Biochemist: A methionine on a helix sits at the heart of this site. The target is the methoxymalonate biosynthesis acyl carrier protein from Actinomycetes, and its partner is a 94-residue minibinder.

Target sequence: MTDTVNGIGVSGPIAEFLRTRLGQDVPPDKDLFADGLVSSMFAMELVVHLESTFDIAITGSDLKMRNFRTIESMTALVIRLREEPGHD

Starting binder: SLNFYIFPFLLLLLKNVFGVPPDEESVKKFLREVKKNNGRLVEKDGWVYILDPNGKEVFKGKKPESPEQAEIVRKMAPKINAQLDEAIEELEKQ

Folding the sequences together gives this model.
């Protein structure tokens, strides 16, 4: 496994969600938007999935494409948001 | 200008749901109408709309392809509305 204990709890569910929806394993560093793997509606599903699965709020500047480009990016986003609850 | 494209999901939603071409002029025109009417994105009965505060239709979007997609749009609506507000504010600074 490439994840720490906290990372295993994050990247694994993300990878499983993608595998289930795309019908193929997605490498952690694969750019989801480069090959047309992610439709417009599926991108919104990713945001909802991350929020509900990890009990976080993704708002404002965190809704940048670079945060959703790869499993690694989304994992880092989730870990960061869990460590820094919302504030001004 | 480019700041209101920070969330590419907004552009994708405008194109796929409301049929707005992704060029800057078309997007700005859409945003000006939303601003003018104090519009809000709302999912209602399986359809996606921009409604004014009285519930009057400003724009009617396409019906999502499934109940699951409609639910996703409903959950995303607050975030999309926040992005609309930011995009409109950026447009007004120009």
């Amino acid at each position: 496994m490439t994840d720490t204990v906290n990372g295993i709890g994050v990247s694994g569910p993300i990878a499983e969600f993608l595998r289930t929806r795309l019908g193929q394993d997605v490498p952690p560093d694969k750019d989801l938007f480069a090959d047309g793997l992610v439709s417009s509606m599926f991108a919104m599903e990713l945001v909802v999935h991350l929020e509900s699965t990890f009990d976080i709020a993704i708002t404002g500047s965190d809704l940048k494409m670079r945060n959703f480009r790869t499993i690694e990016s989304m994992t880092a986003l989730v870990i960061r948001l869990r460590e820094e609850p919302g504030h001004d | 200008s480019l700041n209101f494209y920070i969330f590419p999901f907004l552009l994708l939603l405008l194109k796929n749901v409301f049929g707005v071409p992704p060029d800057e002029e078309s997007v700005k025109k859409f945003l000006r109408e939303v601003k003018k009417n104090n519009g809000r994105l709302v999912e209602k009965d399986g359809w996606v709309y921009i409604l004014d505060p009285n519930g009057k239709e400003v724009f009617k979007g396409k019906k999502p392809e499934s109940p699951e997609q409609a639910e996703i749009v409903r959950k995303m609506a607050p975030k999309i509305n926040a992005q609309l507000d930011e995009a409109i504010e950026e447009l007004e600074k120009q």

How do they meet?

Structural biologist: Every structure and binding outcome here comes from computation, not experiment. That methionine, target Met44, lies against Leu13 on the binder's first helix and Ile72 and Met76 on its third. Each step is compared with the reference, the best design so far, initially the starting binder.

Biochemist: Could the swap Phe9Ile boost the binder's affinity?

Structural biologist: No, predicted binding stays level. On the first helix, Phe9 rests against target Ala43 and Val47, whereas isoleucine only grazes Val47, Leu63 and Phe68. Binder Asn16 gains contact with target Ser40, perhaps compensating. Phe9 stays.

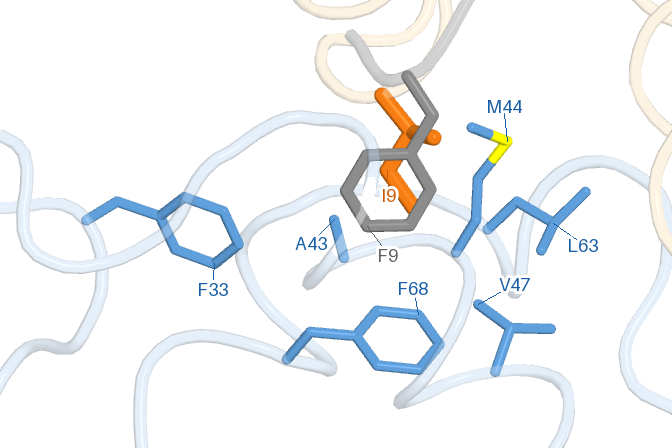
Phe9Ile, with the old side chain gray, the new one orange, and target residues including Ala43, Val47 and Leu63 blue. Here and below, any dashes link polar atoms that lie close in one sampled model; the text follows the consensus of the predictions, so the two can differ.

Biochemist: Would Phe7Trp with Ile72Phe bind any differently from the reference?

Structural biologist: Yes, far more weakly, by prediction. In the reference, loop residue Phe7 touches target Leu63, and Ile72 fits against target Met44, Glu45 and Val48. The variant has no reliable placement. Crowding is plausible, but neither swap can be blamed alone.

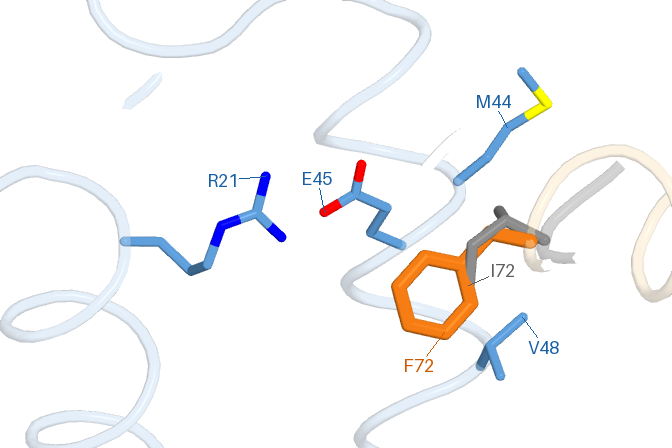
Ile72Phe beside target Met44, Glu45 and Val48.

Biochemist: I need a binder at least as good as the reference. Does Lys79Leu clear that bar?

Structural biologist: No, it is predicted to fall short. Lys79, on the third helix, leans on target Val47 and forms a salt bridge with Glu51. Leucine cannot pair with that charge, a possible cause, though the variant's pose is too uncertain to tell.

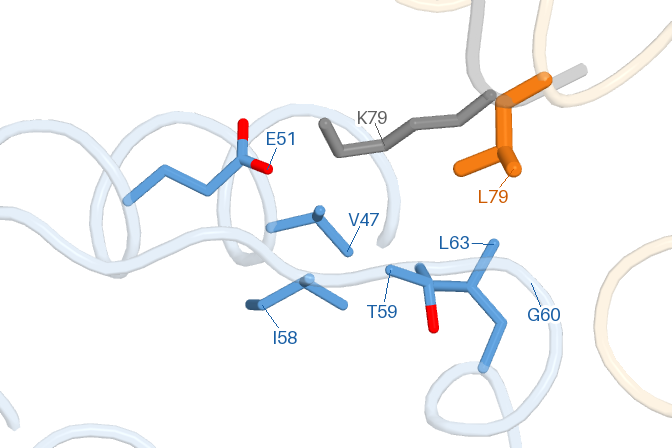
Lys79Leu near target Val47, Glu51 and Ile58.

Biochemist: After Phe7Asp, does binding go down?

Structural biologist: No, predicted binding rises sharply. The loop trades its contact with target Leu63 for one with Lys64 and a hydrogen bond to the Met65 backbone. A carboxylate probably suits this spot because it accepts hydrogen bonds and complements the nearby lysine. Binder Phe9 also reaches target Met65, and binder Asn16 meets target Ser40, bonding to its backbone. This becomes the reference.

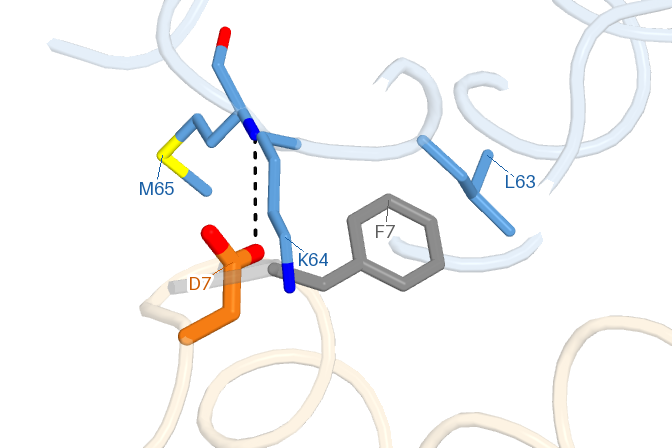
Phe7Asp near target Leu63, Lys64 and Met65, with the old binder laid onto the new pose.

Biochemist: Could Phe9Glu with Ile72Ala strengthen binding?

Structural biologist: No, a large drop is predicted, and no dependable pose emerges. In the reference, Phe9 meets target Ala43, Leu63 and Met65, while Ile72 covers Met44, Glu45 and Val48. Putting a charge in a greasy patch and shortening a packing side chain could both hurt; this step cannot separate them.

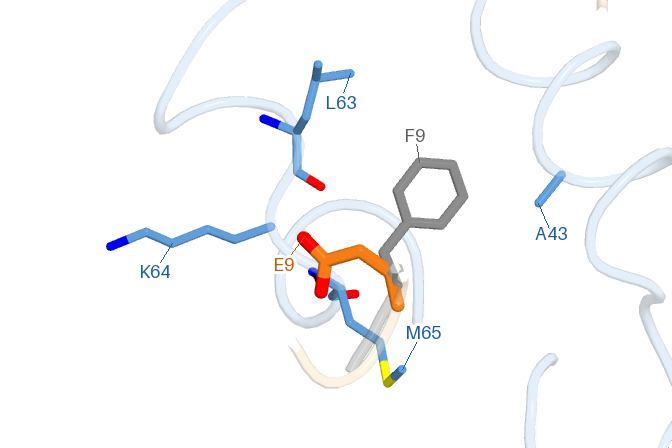
Phe9Glu beside target Ala43, Leu63 and Met65.

Biochemist: Would Leu12Val make any difference?

Structural biologist: Yes, modelled binding is weaker. Leu12, on the first helix, lies against target Phe33 and Ser40. Valine makes a backbone hydrogen bond to Ser40 but seems too short to reach Phe33. Binder Asn16 also loses its bond to the Ser40 backbone.

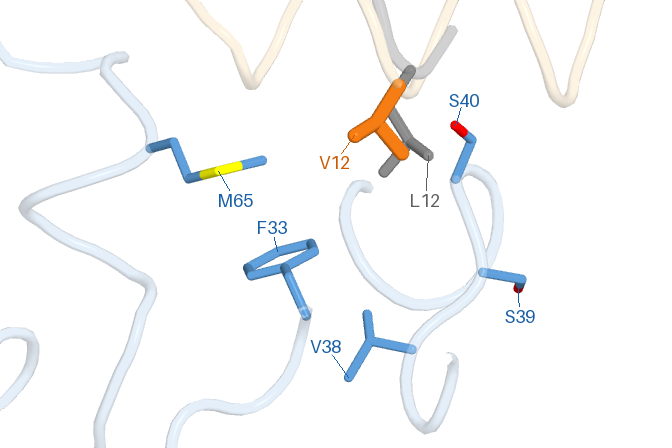
Leu12Val near target Phe33 and Ser40.

Biochemist: Is Asn16Asp at least as good as the reference?

Structural biologist: Yes, and it is predicted to surpass it. This first-helix position keeps its packing on target Ser40 and its hydrogen bond to that backbone, and aspartate adds a bond to the serine's side chain. A charged acceptor may suit these donors better than an amide does. Asp16 joins Asp7 in the reference.

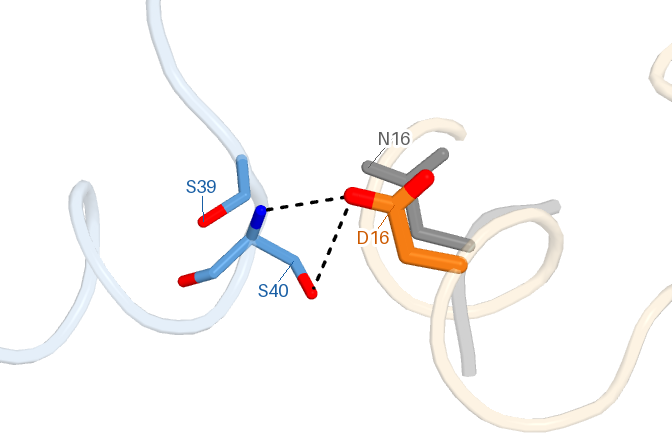
Asn16Asp beside target Ser39 and Ser40.

Biochemist: Does binding fall with Gln83Leu?

Structural biologist: Yes, in the prediction it falls. Gln83, on the third helix, touches target Leu63 and hydrogen-bonds to its backbone. Leucine keeps the touch, but its side chain cannot make the bond. Binder Asp7 also loses its bond to the target Met65 backbone.

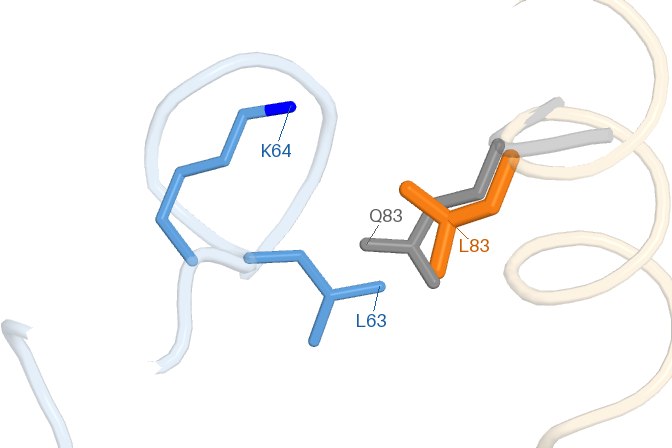
Gln83Leu next to target Leu63 and Lys64.

Biochemist: Could Leu12Phe boost affinity?

Structural biologist: No, binding is expected to stay level. The ring keeps leucine's contacts with target Phe33 and Ser40 and extends to Ser39 and Met65, while contacts elsewhere come and go. The wider reach brings no clear benefit, so Leu12 stays.

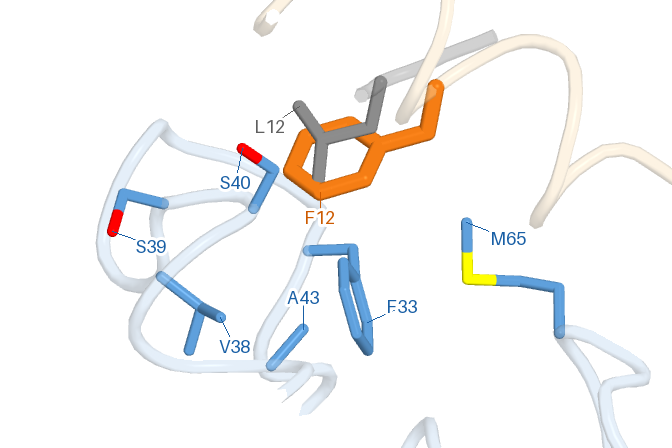
Leu12Phe among target Phe33, Ser39, Ser40 and Met65.

Biochemist: With Asp7 and Asp16 in place, would Phe9Ile change binding?

Structural biologist: Yes, it is predicted to weaken it. Phe9 now nestles among target Ala43, Val47, Leu63, Met65 and Phe68, and isoleucine retains only Ala43. Binder Asp7 loses hold of target Lys64 and Met65, and binder Gln69 loses a hydrogen bond to target Glu45. The swap is neutral in the starting binder, perhaps because the ring is less engaged there.

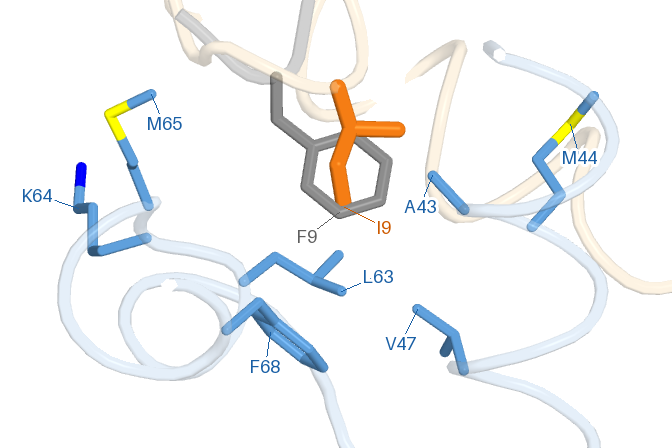
Phe9Ile among target Ala43, Val47, Leu63, Met65 and Phe68.

Biochemist: Does Leu12Val measure up when made on the present reference?

Structural biologist: No, its computed binding falls short. Valine touches target Ser40 and Met65 but gives up Phe33. Leucine and phenylalanine both reach Phe33 and fare alike, which suggests that this reach is what matters.

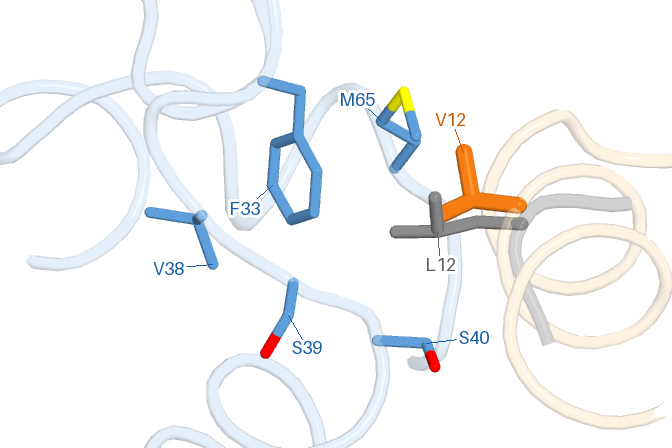
Leu12Val near target Phe33, Ser40 and Met65.

Biochemist: After Leu13Val and Pro64Leu together, does binding go down?

Structural biologist: No, it is predicted to go up. Valine meets target Met44 as leucine does, and binder loop position 64 only brushes target Met41 either way. Binder Lys79 gains target Ile58, and binder Ile80 gains Met44. However, Asp16 and Gln69 lose hydrogen bonds to the target's Ser40 side chain and Glu45, and Ile72 leaves target Val48. These contacts don't explain the gain, and neither swap can take the credit alone. Both enter the reference.

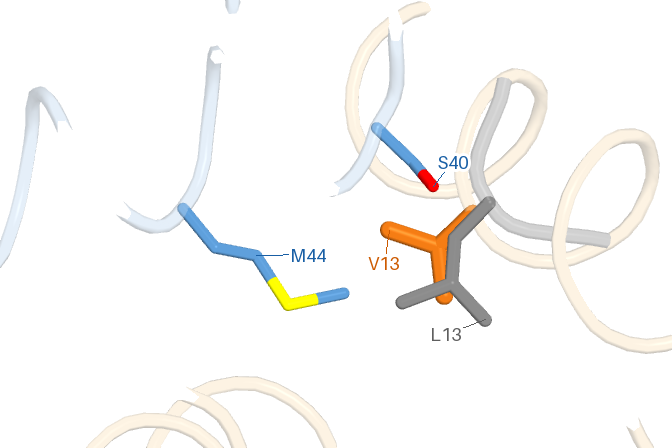
Leu13Val beside target Ser40 and Met44.

Biochemist: Could Phe9Leu tighten binding?

Structural biologist: No, it is expected to loosen it. Leucine keeps target Met65 but loses Ala43, Val47, Leu63 and Phe68, and binder Val13 slips off target Met44. As with isoleucine, hydrophobicity alone seems insufficient once the broad ring is seated in this pocket.

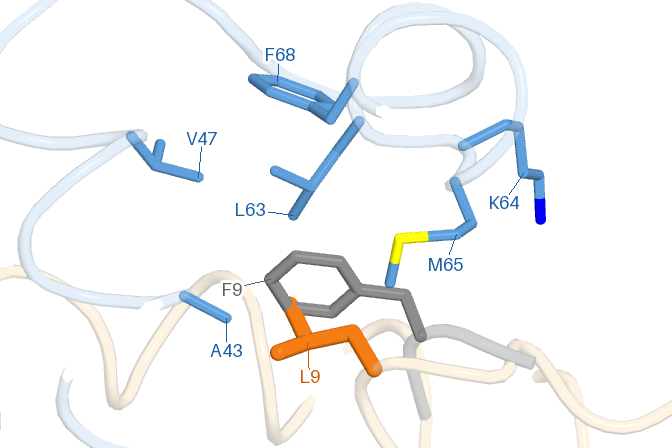
Phe9Leu among target Ala43, Val47, Leu63, Met65 and Phe68.

Biochemist: Would Ala82Gly bind any differently?

Structural biologist: No, essentially no differently in the prediction. Ala82, on the third helix, only skims target Gly60, and glycine makes no lasting contact. Binder Lys79 stops packing against target Ile58, at no evident cost. Ala82 stays.

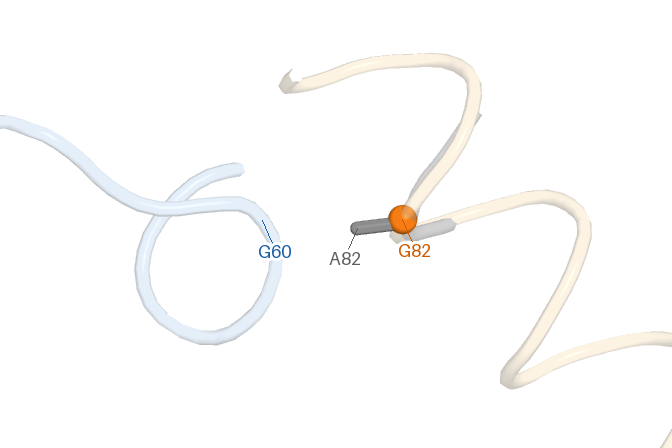
Ala82Gly near target Gly60.

Biochemist: Does Pro8Leu at least match the reference?

Structural biologist: No, it is predicted to fall short. Either residue touches target Met65 from the start of the first helix. With leucine, though, binder Phe9 loses target Phe68, and Lys79 shifts its packing from target Val47 and Ile58 to Leu63. Proline's rigidity may help position the helix.

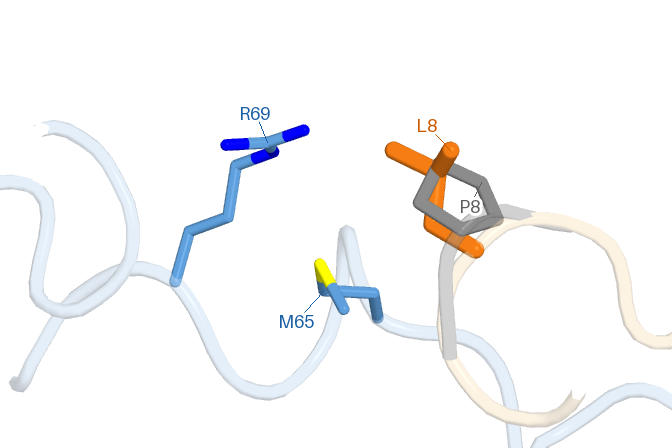
Pro8Leu beside target Met65 and Arg69.

Biochemist: On this reference, does Gln83Leu lower binding?

Structural biologist: Yes, modelled binding goes down. Leucine still touches target Leu63 without bonding to its backbone, and binder Phe9 loses target Leu63 and Phe68. That hydrogen bond disappears in both backgrounds, so it probably contributes.

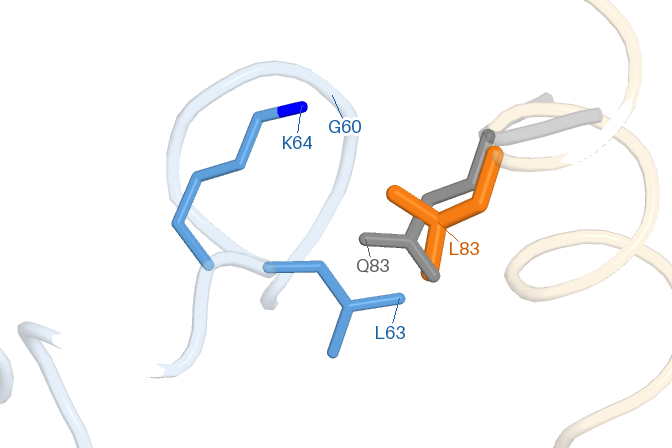
Gln83Leu near target Gly60, Leu63 and Lys64.

Biochemist: Could Glu33Ile in the binder boost affinity?

Structural biologist: No, predicted binding stays level. Neither side chain makes a persistent target contact from this second-helix position, which probably explains the indifference. The reference is unchanged.

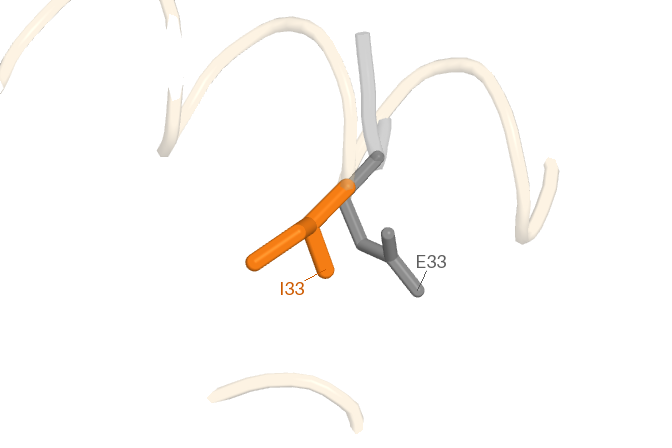
Glu33Ile, with no target residue close enough to be drawn.

Biochemist: Would Val13Lys with Ile72Tyr bind any differently?

Structural biologist: Yes, far more weakly, according to the prediction. Lysine still touches target Met44 but brings a charge to a nonpolar surface. Tyrosine keeps target Glu45 and trades Met41 and Met44 for Val48. Either swap could spoil the packing around Met44, and neither is kept.

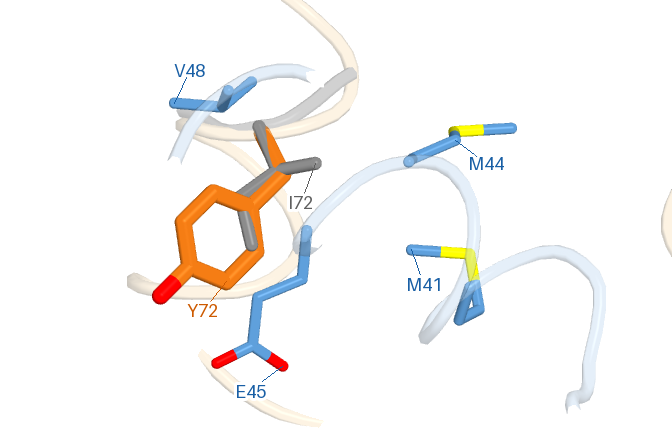
Ile72Tyr beside target Met41, Met44, Glu45 and Val48.

Biochemist: Which design ranks best overall?

Structural biologist: The one carrying Phe7Asp, Leu13Val, Asn16Asp and Pro64Leu. Its predicted binding is far better than the starting binder's, and its interface is modelled with confidence.

Final binder: SLNFYIDPFLLLVLKDVFGVPPDEESVKKFLREVKKNNGRLVEKDGWVYILDPNGKEVFKGKKLESPEQAEIVRKMAPKINAQLDEAIEELEKQ

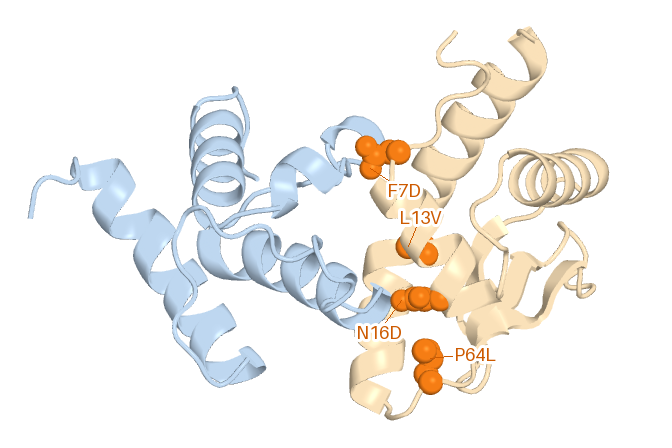
The whole final complex, with the target pale blue, the binder pale orange, and side chains that differ from the start as orange spheres.

Biochemist: What does this target want from a binder?

Structural biologist: The predictions favor a hydrophobic center with polar anchors around it. In the center, binder Phe9 fills the pocket of target Ala43, Val47, Leu63, Met65 and Phe68, with Pro8 alongside. Position 12 needs enough length to reach target Phe33, which leucine or phenylalanine supplies. Nonpolar Val13, Ile72, Met76 and Ile80 surround target Met44.

Around the edge, the predictions favor side chains that hydrogen-bond to the target's backbone: Asp7 to Met65, Asp16 to Ser40, Lys79 to Ile58 and Gln83 to Leu63. Binder Lys79 and Glu86 also form salt bridges with target Glu51 and Lys64, respectively, although no step tests Glu86.

They disfavor leucine at binder positions 8, 79 and 83, valine at 12, and smaller aliphatic replacements for a well-seated Phe9. A charge at 9 or 13 and a resized side chain at 72 also look risky, though that evidence comes only from paired swaps.